Substitutions in a designed minibinder against RecX

The target is the regulatory protein RecX from Acididesulfobacter, possibly a single domain of it: MGNKMKVLKSNTEKLPMDYALKLLAIKSYSESLMAQKLIKKGFSTSSISQTIKKLKDLNYINDESYGENMIRIGKLKMVGKMKLAYQMHNKGISSSLVANLLENLYTQEEERQIAEKALEKKKPALIKYKEDKIKYKKKLYDFLQRRGFSSNAVEDIINGKF

The starting design is a 65-residue minibinder: MSLSEKLYEMYKDYYESYAKAVKNLKDSGGDDDDEDLEDLKKMAKFFKKMMEKALEKVKKEKKEQ

A model of the two together, with the target as the first chain:
Amino acid sequence: MGNKMKVLKSNTEKLPMDYALKLLAIKSYSESLMAQKLIKKGFSTSSISQTIKKLKDLNYINDESYGENMIRIGKLKMVGKMKLAYQMHNKGISSSLVANLLENLYTQEEERQIAEKALEKKKPALIKYKEDKIKYKKKLYDFLQRRGFSSNAVEDIINGKF
Amino acid sequence: MSLSEKLYEMYKDYYESYAKAVKNLKDSGGDDDDEDLEDLKKMAKFFKKMMEKALEKVKKEKKEQ
Repeated sequence: MGNKMKVLKSNTEKLPMDYALKLLAIKSYSESLMAQKLIKKGFSTSSISQTIKKLKDLNYINDESYGENMIRIGKLKMVGKMKLAYQMHNKGISSSLVANLLENLYTQEEERQIAEKALEKKKPALIKYKEDKIKYKKKLYDFLQRRGFSSNAVEDIINGKF
Repeated sequence: MSLSEKLYEMYKDYYESYAKAVKNLKDSGGDDDDEDLEDLKKMAKFFKKMMEKALEKVKKEKKEQ
């Protein structure tokens, strides 16, 4: 008889560490996202807690490293600081860690410089509005704000205070 | 300044920035832009919630002192 009739319980009875390692072989996870995966797979709360602790002890998940990488990629993609904070929260990074990482790794001066670079890259696509100064200025504002740059940086750039 | 106060100030700044962006886009009329008024509203709502959570924690910590 074996467990053939019990196969319907599926692979949820496999060790959560084995499942977590398979996920990590594909991509990185925050602690929160890994816990969500283990919950959805049907593992018990206690086994999930033990697995998360082991993964952290082995440094297979590390929210500081995860958030640092998000900031690095966000700057390369010219994502504003406010939108990046939102994205990090969506990945389950704690509020204190988001604030500390952004303070240390995405300074106000860096944000201003990245916003200027994003604007220079976008300007050719907006040149058709150049003759309507009010509309052109609005398109530049909307672009920078949509990318999540702070209002002070947007206004300073658009008004030419830099 | 405590961590909770720092978070409150950051989230307040982000909320006010997005709230201003929502107002500016609405005042522009609706020409069509690349706008996504709903995304800006979503960001404003999110940071308002985070600001309020941080403020509650600041108030709680002051009572315990």

The site is mostly helical. The binder's first helix runs from target Ser95, Ser96, Ala99 and Glu103, past His89, Ala85 and Met82, to Gln145, while its second helix covers target Lys83, Tyr86 and His89 and reaches Arg146. Throughout, residues numbered above 65 belong to the target and the rest to the binder. Every structure and every effect on binding is computed, not measured. Each variant is made from and compared with the current lead, the best design so far, which is initially the starting design.

Variant p.Leu7His alters a first-helix leucine that rests on target Ser95. The thing to know about this substitution is that it is predicted to weaken the interaction, so it is dropped. The histidine lies against Ser96 and Ala99 and hydrogen bonds to Asn100, while binder Tyr11 trades its bond to the Ser95 side chain for one to the backbone. The new polar contact apparently does not repay the disturbance around Ser95.

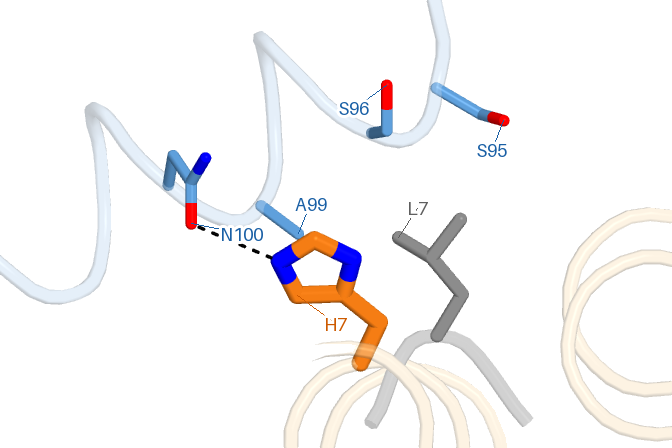
p.Leu7His with target Ser95, Ser96, Ala99 and Asn100; in the close-ups, old side chains are gray, new ones orange and target residues blue. Dashes in these pictures mark polar contacts in a single prediction; the description keeps to bonds found in a majority of the models.

Variant p.Asp33Ile changes a loop aspartate with no steady target contact. When it is introduced, the modelled complex is about as tight as before, and the lead stays. The isoleucine finds no lasting partner either, which probably explains why exchanging a charge for a hydrophobic group matters so little.

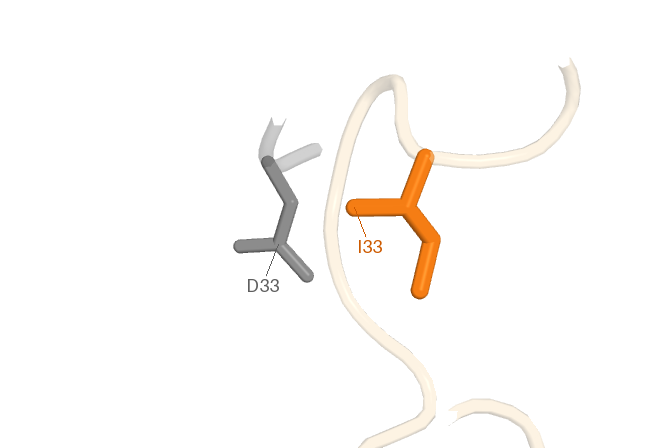
p.Asp33Ile, with the old binder laid onto the new pose and no target residue close enough to draw.

Variant p.Tyr11Trp replaces a first-helix tyrosine that lies against target His89 and hydrogen bonds to both His89 and Ser95. Engineered into the current lead, it greatly loosens predicted binding and is discarded. Tryptophan touches Ser95 but makes neither hydrogen bond, and the salt bridge from binder Lys6 to target Glu103 disappears. The bulkier ring, lacking the hydroxyl, seems to unseat this end of the helix.

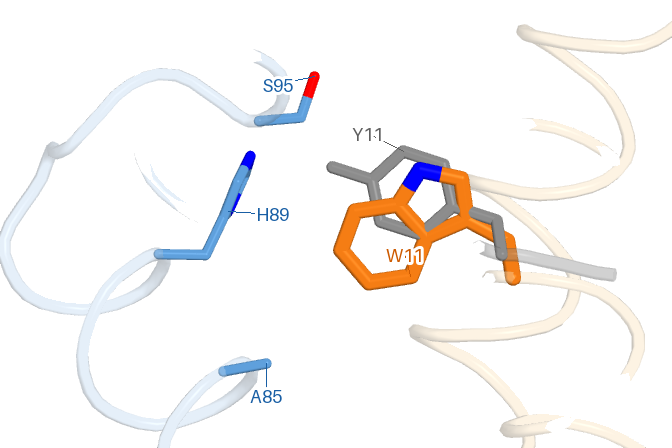
p.Tyr11Trp with target Ala85, His89 and Ser95.

Variant p.Met43Ile concerns a second-helix methionine in contact with target Lys83 and Tyr86. There is reason to expect that it makes binding stronger, and it becomes the current lead. Isoleucine keeps only the Tyr86 contact, and binder Phe47 loses touch with Ala85, so the contacts do not explain the gain. A compact, less flexible hydrophobic side chain may simply settle against the tyrosine ring at lower cost.

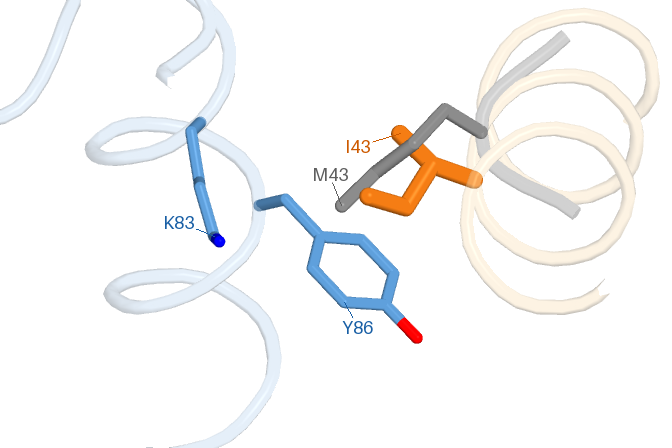
p.Met43Ile with target Lys83 and Tyr86.

Variant p.Leu40Trp, on the Ile43 background, enlarges a second-helix residue that leans on target Arg146. The binder is predicted to end up binding about as well as before, and the change is not kept. Tryptophan reaches Gln145 as well as Arg146, but binder Ser17 loses a hydrogen bond to Ser151, and binder Asp33 comes near the like charge of Asp142. Gains and losses may cancel.

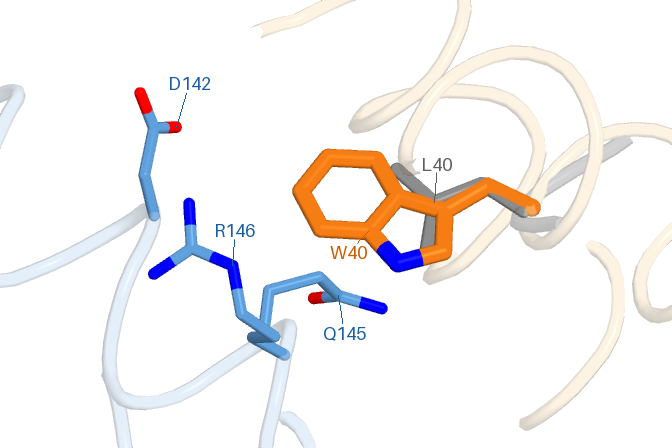
p.Leu40Trp with target Asp142, Gln145 and Arg146.

Here p.Ser17His + p.Ala21Asp is examined. In the first helix, Ser17 touches target Met82 and hydrogen bonds to Ser151, and Ala21 sits against Gln145. Predicted binding is sharply diminished, and the pair is set aside. His17 contacts Met82 and Gln145 and bonds to the Gln145 backbone in place of Ser151, while Asp21 stays against Gln145. Crowding or a partly buried charge could be responsible, but the two substitutions cannot be separated.

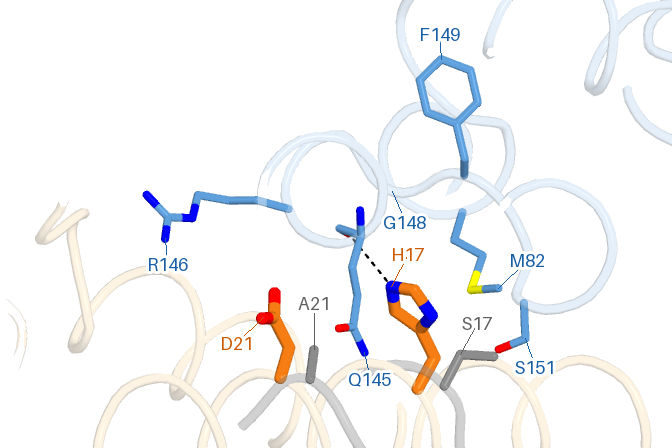
p.Ser17His + p.Ala21Asp with target Met82, Gln145, Arg146, Gly148, Phe149 and Ser151.

Variant p.Ala21Ser adds a hydroxyl to the same alanine beside target Gln145. In the prediction it leaves the interaction essentially alone, so the lead is unchanged. Serine hydrogen bonds to Gln145, but such a bond may be worth little more than the bonds to water it replaces.

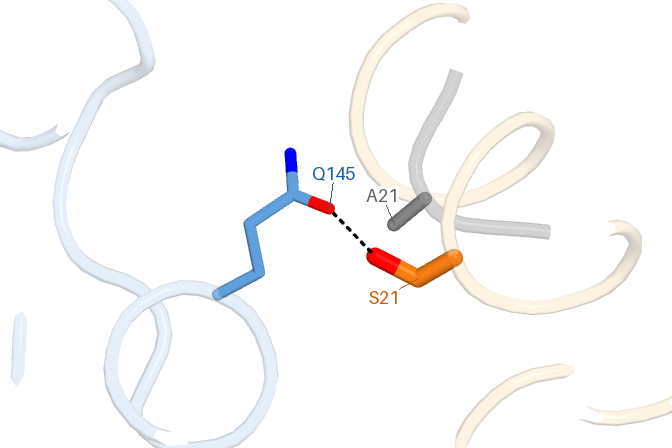
p.Ala21Ser with target Gln145.

Variant p.Tyr14Leu + p.Asp33Asn changes a first-helix tyrosine lying on target Met82 and Ala85, along with the loop aspartate, which in this lead grazes Arg146. When the pair is introduced, the computed complex is far weaker, and neither is retained. No reliable binding pose emerges. Since position 33 earlier tolerated isoleucine, loss of the broad aromatic ring at 14 is the likelier cause, though this variant does not isolate it.

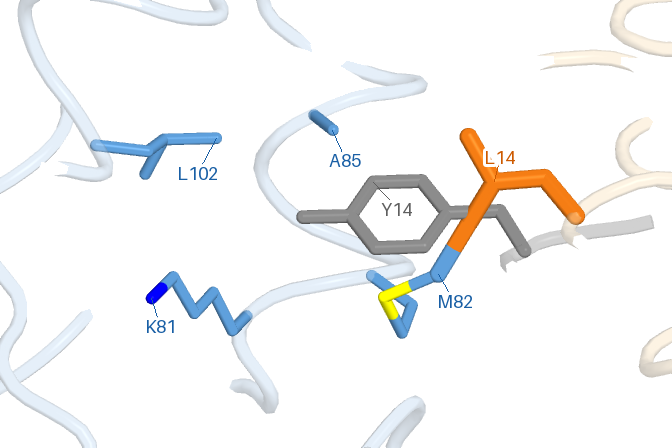
The p.Tyr14Leu substitution with target Lys81, Met82, Ala85 and Leu102.

Variant p.Phe47Tyr modifies a second-helix ring that rests on target Tyr86. Built into the current lead, it roughly preserves predicted binding and is not adopted. The tyrosine keeps that contact and hydrogen bonds to the backbone of Met82 and Tyr86, while binder Tyr14 loses contact with Ala85. The hydroxyl appears to fit, with its bonds perhaps only offsetting the cost of burying it.

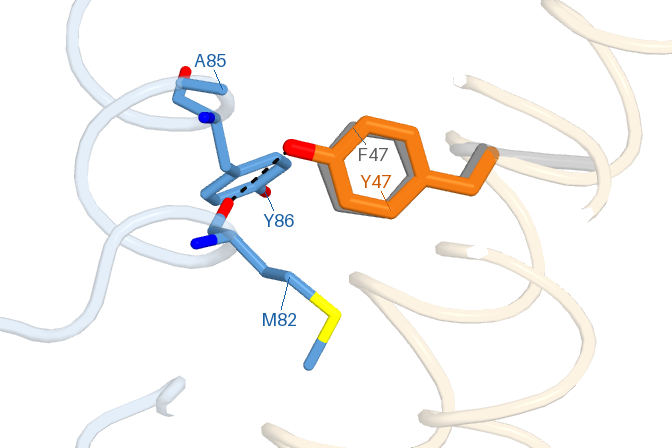
p.Phe47Tyr with target Met82, Ala85 and Tyr86.

Variant p.Asp36Glu + p.Ile43Asp alters two second-helix residues: Asp36, which has no steady target contact in this lead, and Ile43, which lies on target Tyr86. There is reason to expect much weaker binding, and Ile43 stays. The binder cannot be placed with confidence. Lengthening an acidic side chain is a mild change, so suspicion falls on the charge put where methionine and isoleucine both made hydrophobic contact, although aspartate at 43 is not tested alone.

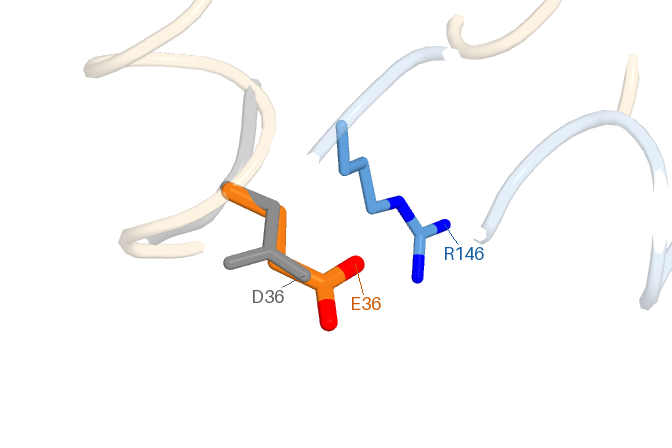
The p.Asp36Glu substitution with target Arg146, the variant being laid onto the earlier design's pose.

Variant p.Asn24Ile replaces a first-helix asparagine that only brushes target Lys138, Tyr141 and Gln145. With it, the binder is predicted to end up binding worse, and the asparagine is retained. Isoleucine does settle against Lys138 and Tyr141, so closer contact is no guarantee of improvement. This polar edge of the site may prefer a side chain able to hydrogen bond.

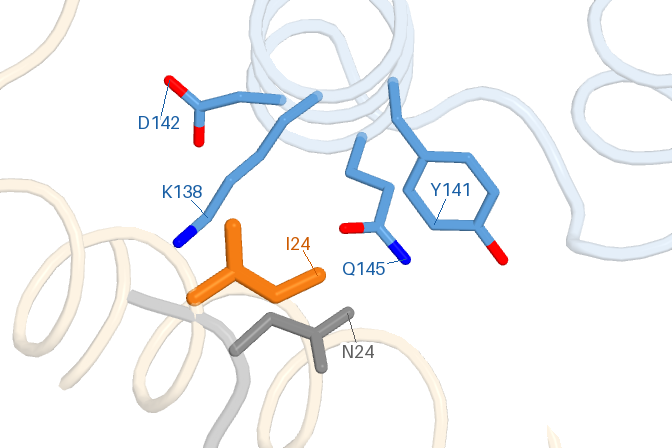
p.Asn24Ile with target Lys138, Tyr141, Asp142 and Gln145.

Here p.Tyr14Asp is examined, a single change to the tyrosine covering target Met82 and Ala85. Predicted binding is severely diminished, with no dependable pose, and the lead stands. A short, charged side chain is presumably a poor cover for this nonpolar patch. Because nothing else changes, the variant shows that a substitution at 14 is enough to undo the modelled interface.

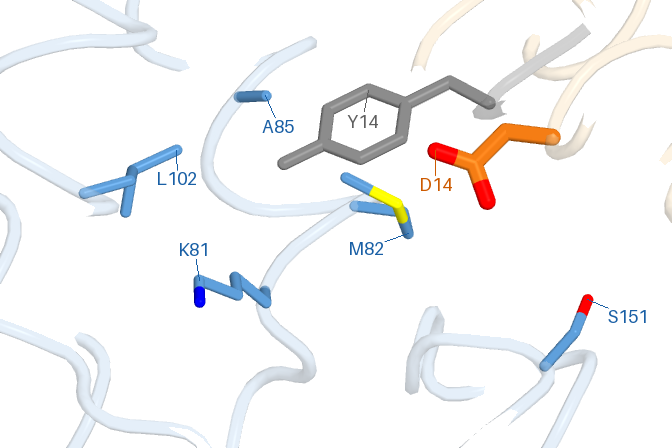
p.Tyr14Asp with target Lys81, Met82, Ala85, Leu102 and Ser151.

Variant p.Leu7Trp + p.Tyr11Thr changes the leucine on target Ser95 and the tyrosine that contacts and hydrogen bonds to His89 and Ser95. The pair is predicted to weaken the interaction drastically and is rejected. The new contacts are unknown because the pose is uncertain. Threonine is probably too short to stand in for tyrosine, and tryptophan may crowd Ser95; either or both could account for the loss.

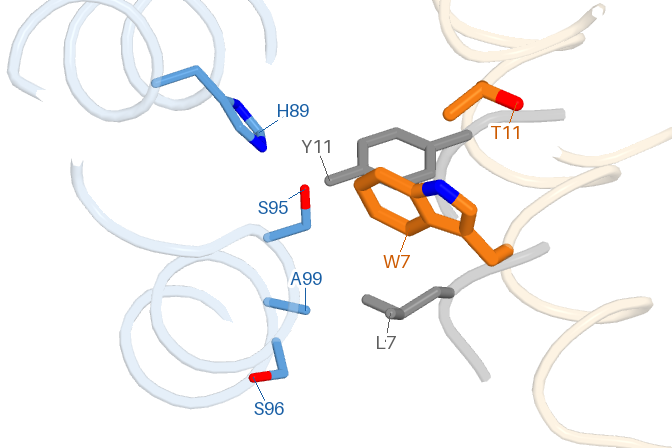
p.Leu7Trp + p.Tyr11Thr with target His89, Ser95, Ser96 and Ala99.

Variant p.Ser17Ala + p.Tyr18Phe removes the hydroxyls from two first-helix residues that touch target Met82, the serine also bonding to Ser151. When both are introduced, the modelled complex is hardly different, and the lead keeps Ser17 and Tyr18. Ala17 remains on Met82, Phe18 spreads over Met82, Lys83 and Gly148, and binder Phe47 regains Ala85. The Ser151 bond thus looks dispensable, at least when nonpolar contact grows nearby.

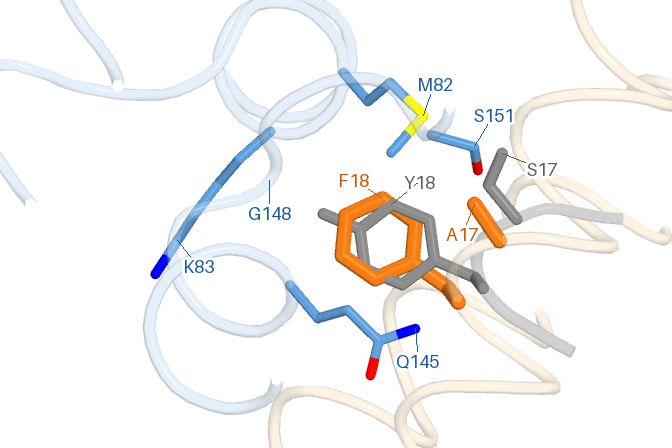
p.Ser17Ala + p.Tyr18Phe with target Met82, Lys83, Gln145, Gly148 and Ser151.

Variant p.Met10Phe + p.Tyr11Asn exchanges the first-helix methionine on target Ala99 and the tyrosine bonded to His89 and Ser95. Placed in the current lead, the pair loosens predicted binding by a wide margin and is not carried forward. No trustworthy pose results. Asparagine can hydrogen bond but lacks tyrosine's reach and ring, which fits the other losses at position 11, though Phe10 may contribute.

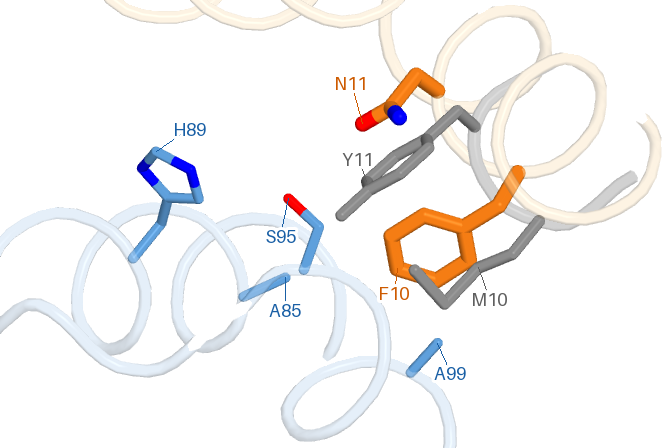
p.Met10Phe + p.Tyr11Asn with target Ala85, His89, Ser95 and Ala99.

Variant p.Tyr14Val + p.Asp33Tyr pairs a change to the tyrosine on target Met82 and Ala85 with one to the loop residue skimming Arg146. There is reason to expect far weaker binding, and both are dropped. Again the pose is unresolved. Tyr33 cannot be cleared, but the results with valine, leucine and aspartate together suggest that position 14 needs a large ring, and that hydrophobicity alone is insufficient.

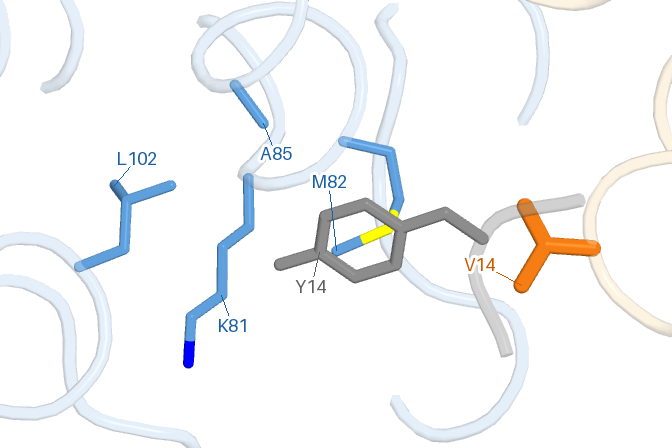
The p.Tyr14Val substitution with target Lys81, Met82, Ala85 and Leu102.

Variant p.Phe46Leu + p.Met50Lys changes two second-helix residues: Phe46 lies on target Tyr86 and His89, and Met50 only just reaches His89 and Ser95. With this pair, the binder is predicted to end up binding better, and it becomes the current lead. Leu46 keeps the contacts of the phenylalanine, and Lys50 lies against His89. Elsewhere, binder Tyr18 now touches Gly148 and hydrogen bonds to the backbone of Arg146 and Gly148. The smaller leucine may let the binder seat more closely, and lysine may suit a partly exposed edge, but neither can be credited separately.

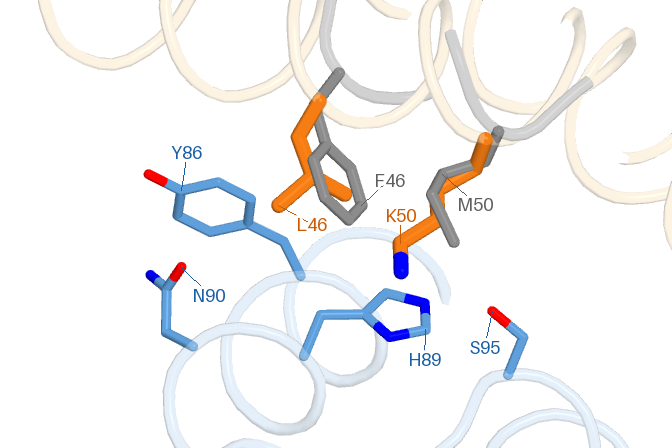
p.Phe46Leu + p.Met50Lys with target Tyr86, His89, Asn90 and Ser95.

The best design overall carries p.Met43Ile + p.Phe46Leu + p.Met50Lys. It has a confidently modelled interface and is predicted to bind far better than the starting design.

Its sequence is: MSLSEKLYEMYKDYYESYAKAVKNLKDSGGDDDDEDLEDLKKIAKLFKKKMEKALEKVKKEKKEQ

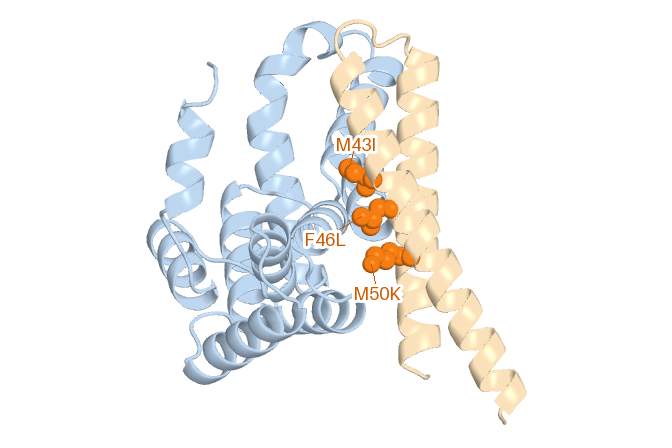
The whole final complex, with the target pale blue, the binder pale orange and the side chains that differ from the start shown as orange spheres.

Against this target, the predictions favor two tyrosines on the binder's first helix: Tyr11, hydrogen bonding to target His89 and Ser95, and Tyr14, covering Met82 and Ala85. Every variant that replaces either fares far worse. Around them, leucine is preferred to histidine at 7, Met10 rests on Ala99, and Lys6 pairs with Glu103. Farther along, the predictions favor small residues at 17 and 21, accept an aromatic ring at 18 against Met82 and Gly148, and prefer polar Asn24, which bonds to Gln145 in the final design, to isoleucine.

On the second helix, they favor compact hydrophobic side chains against target Tyr86, with isoleucine at 43 and leucine at 46, the latter together with Lys50 beside His89. Phenylalanine and tyrosine serve about equally at 47, and the single changes at 33 and 40 offer no gain. The changes to avoid are loss of either key tyrosine, bulk at 17 combined with charge at 21, and probably an acidic residue at 43. An added hydrogen bond or contact is not in itself a sign of stronger predicted binding.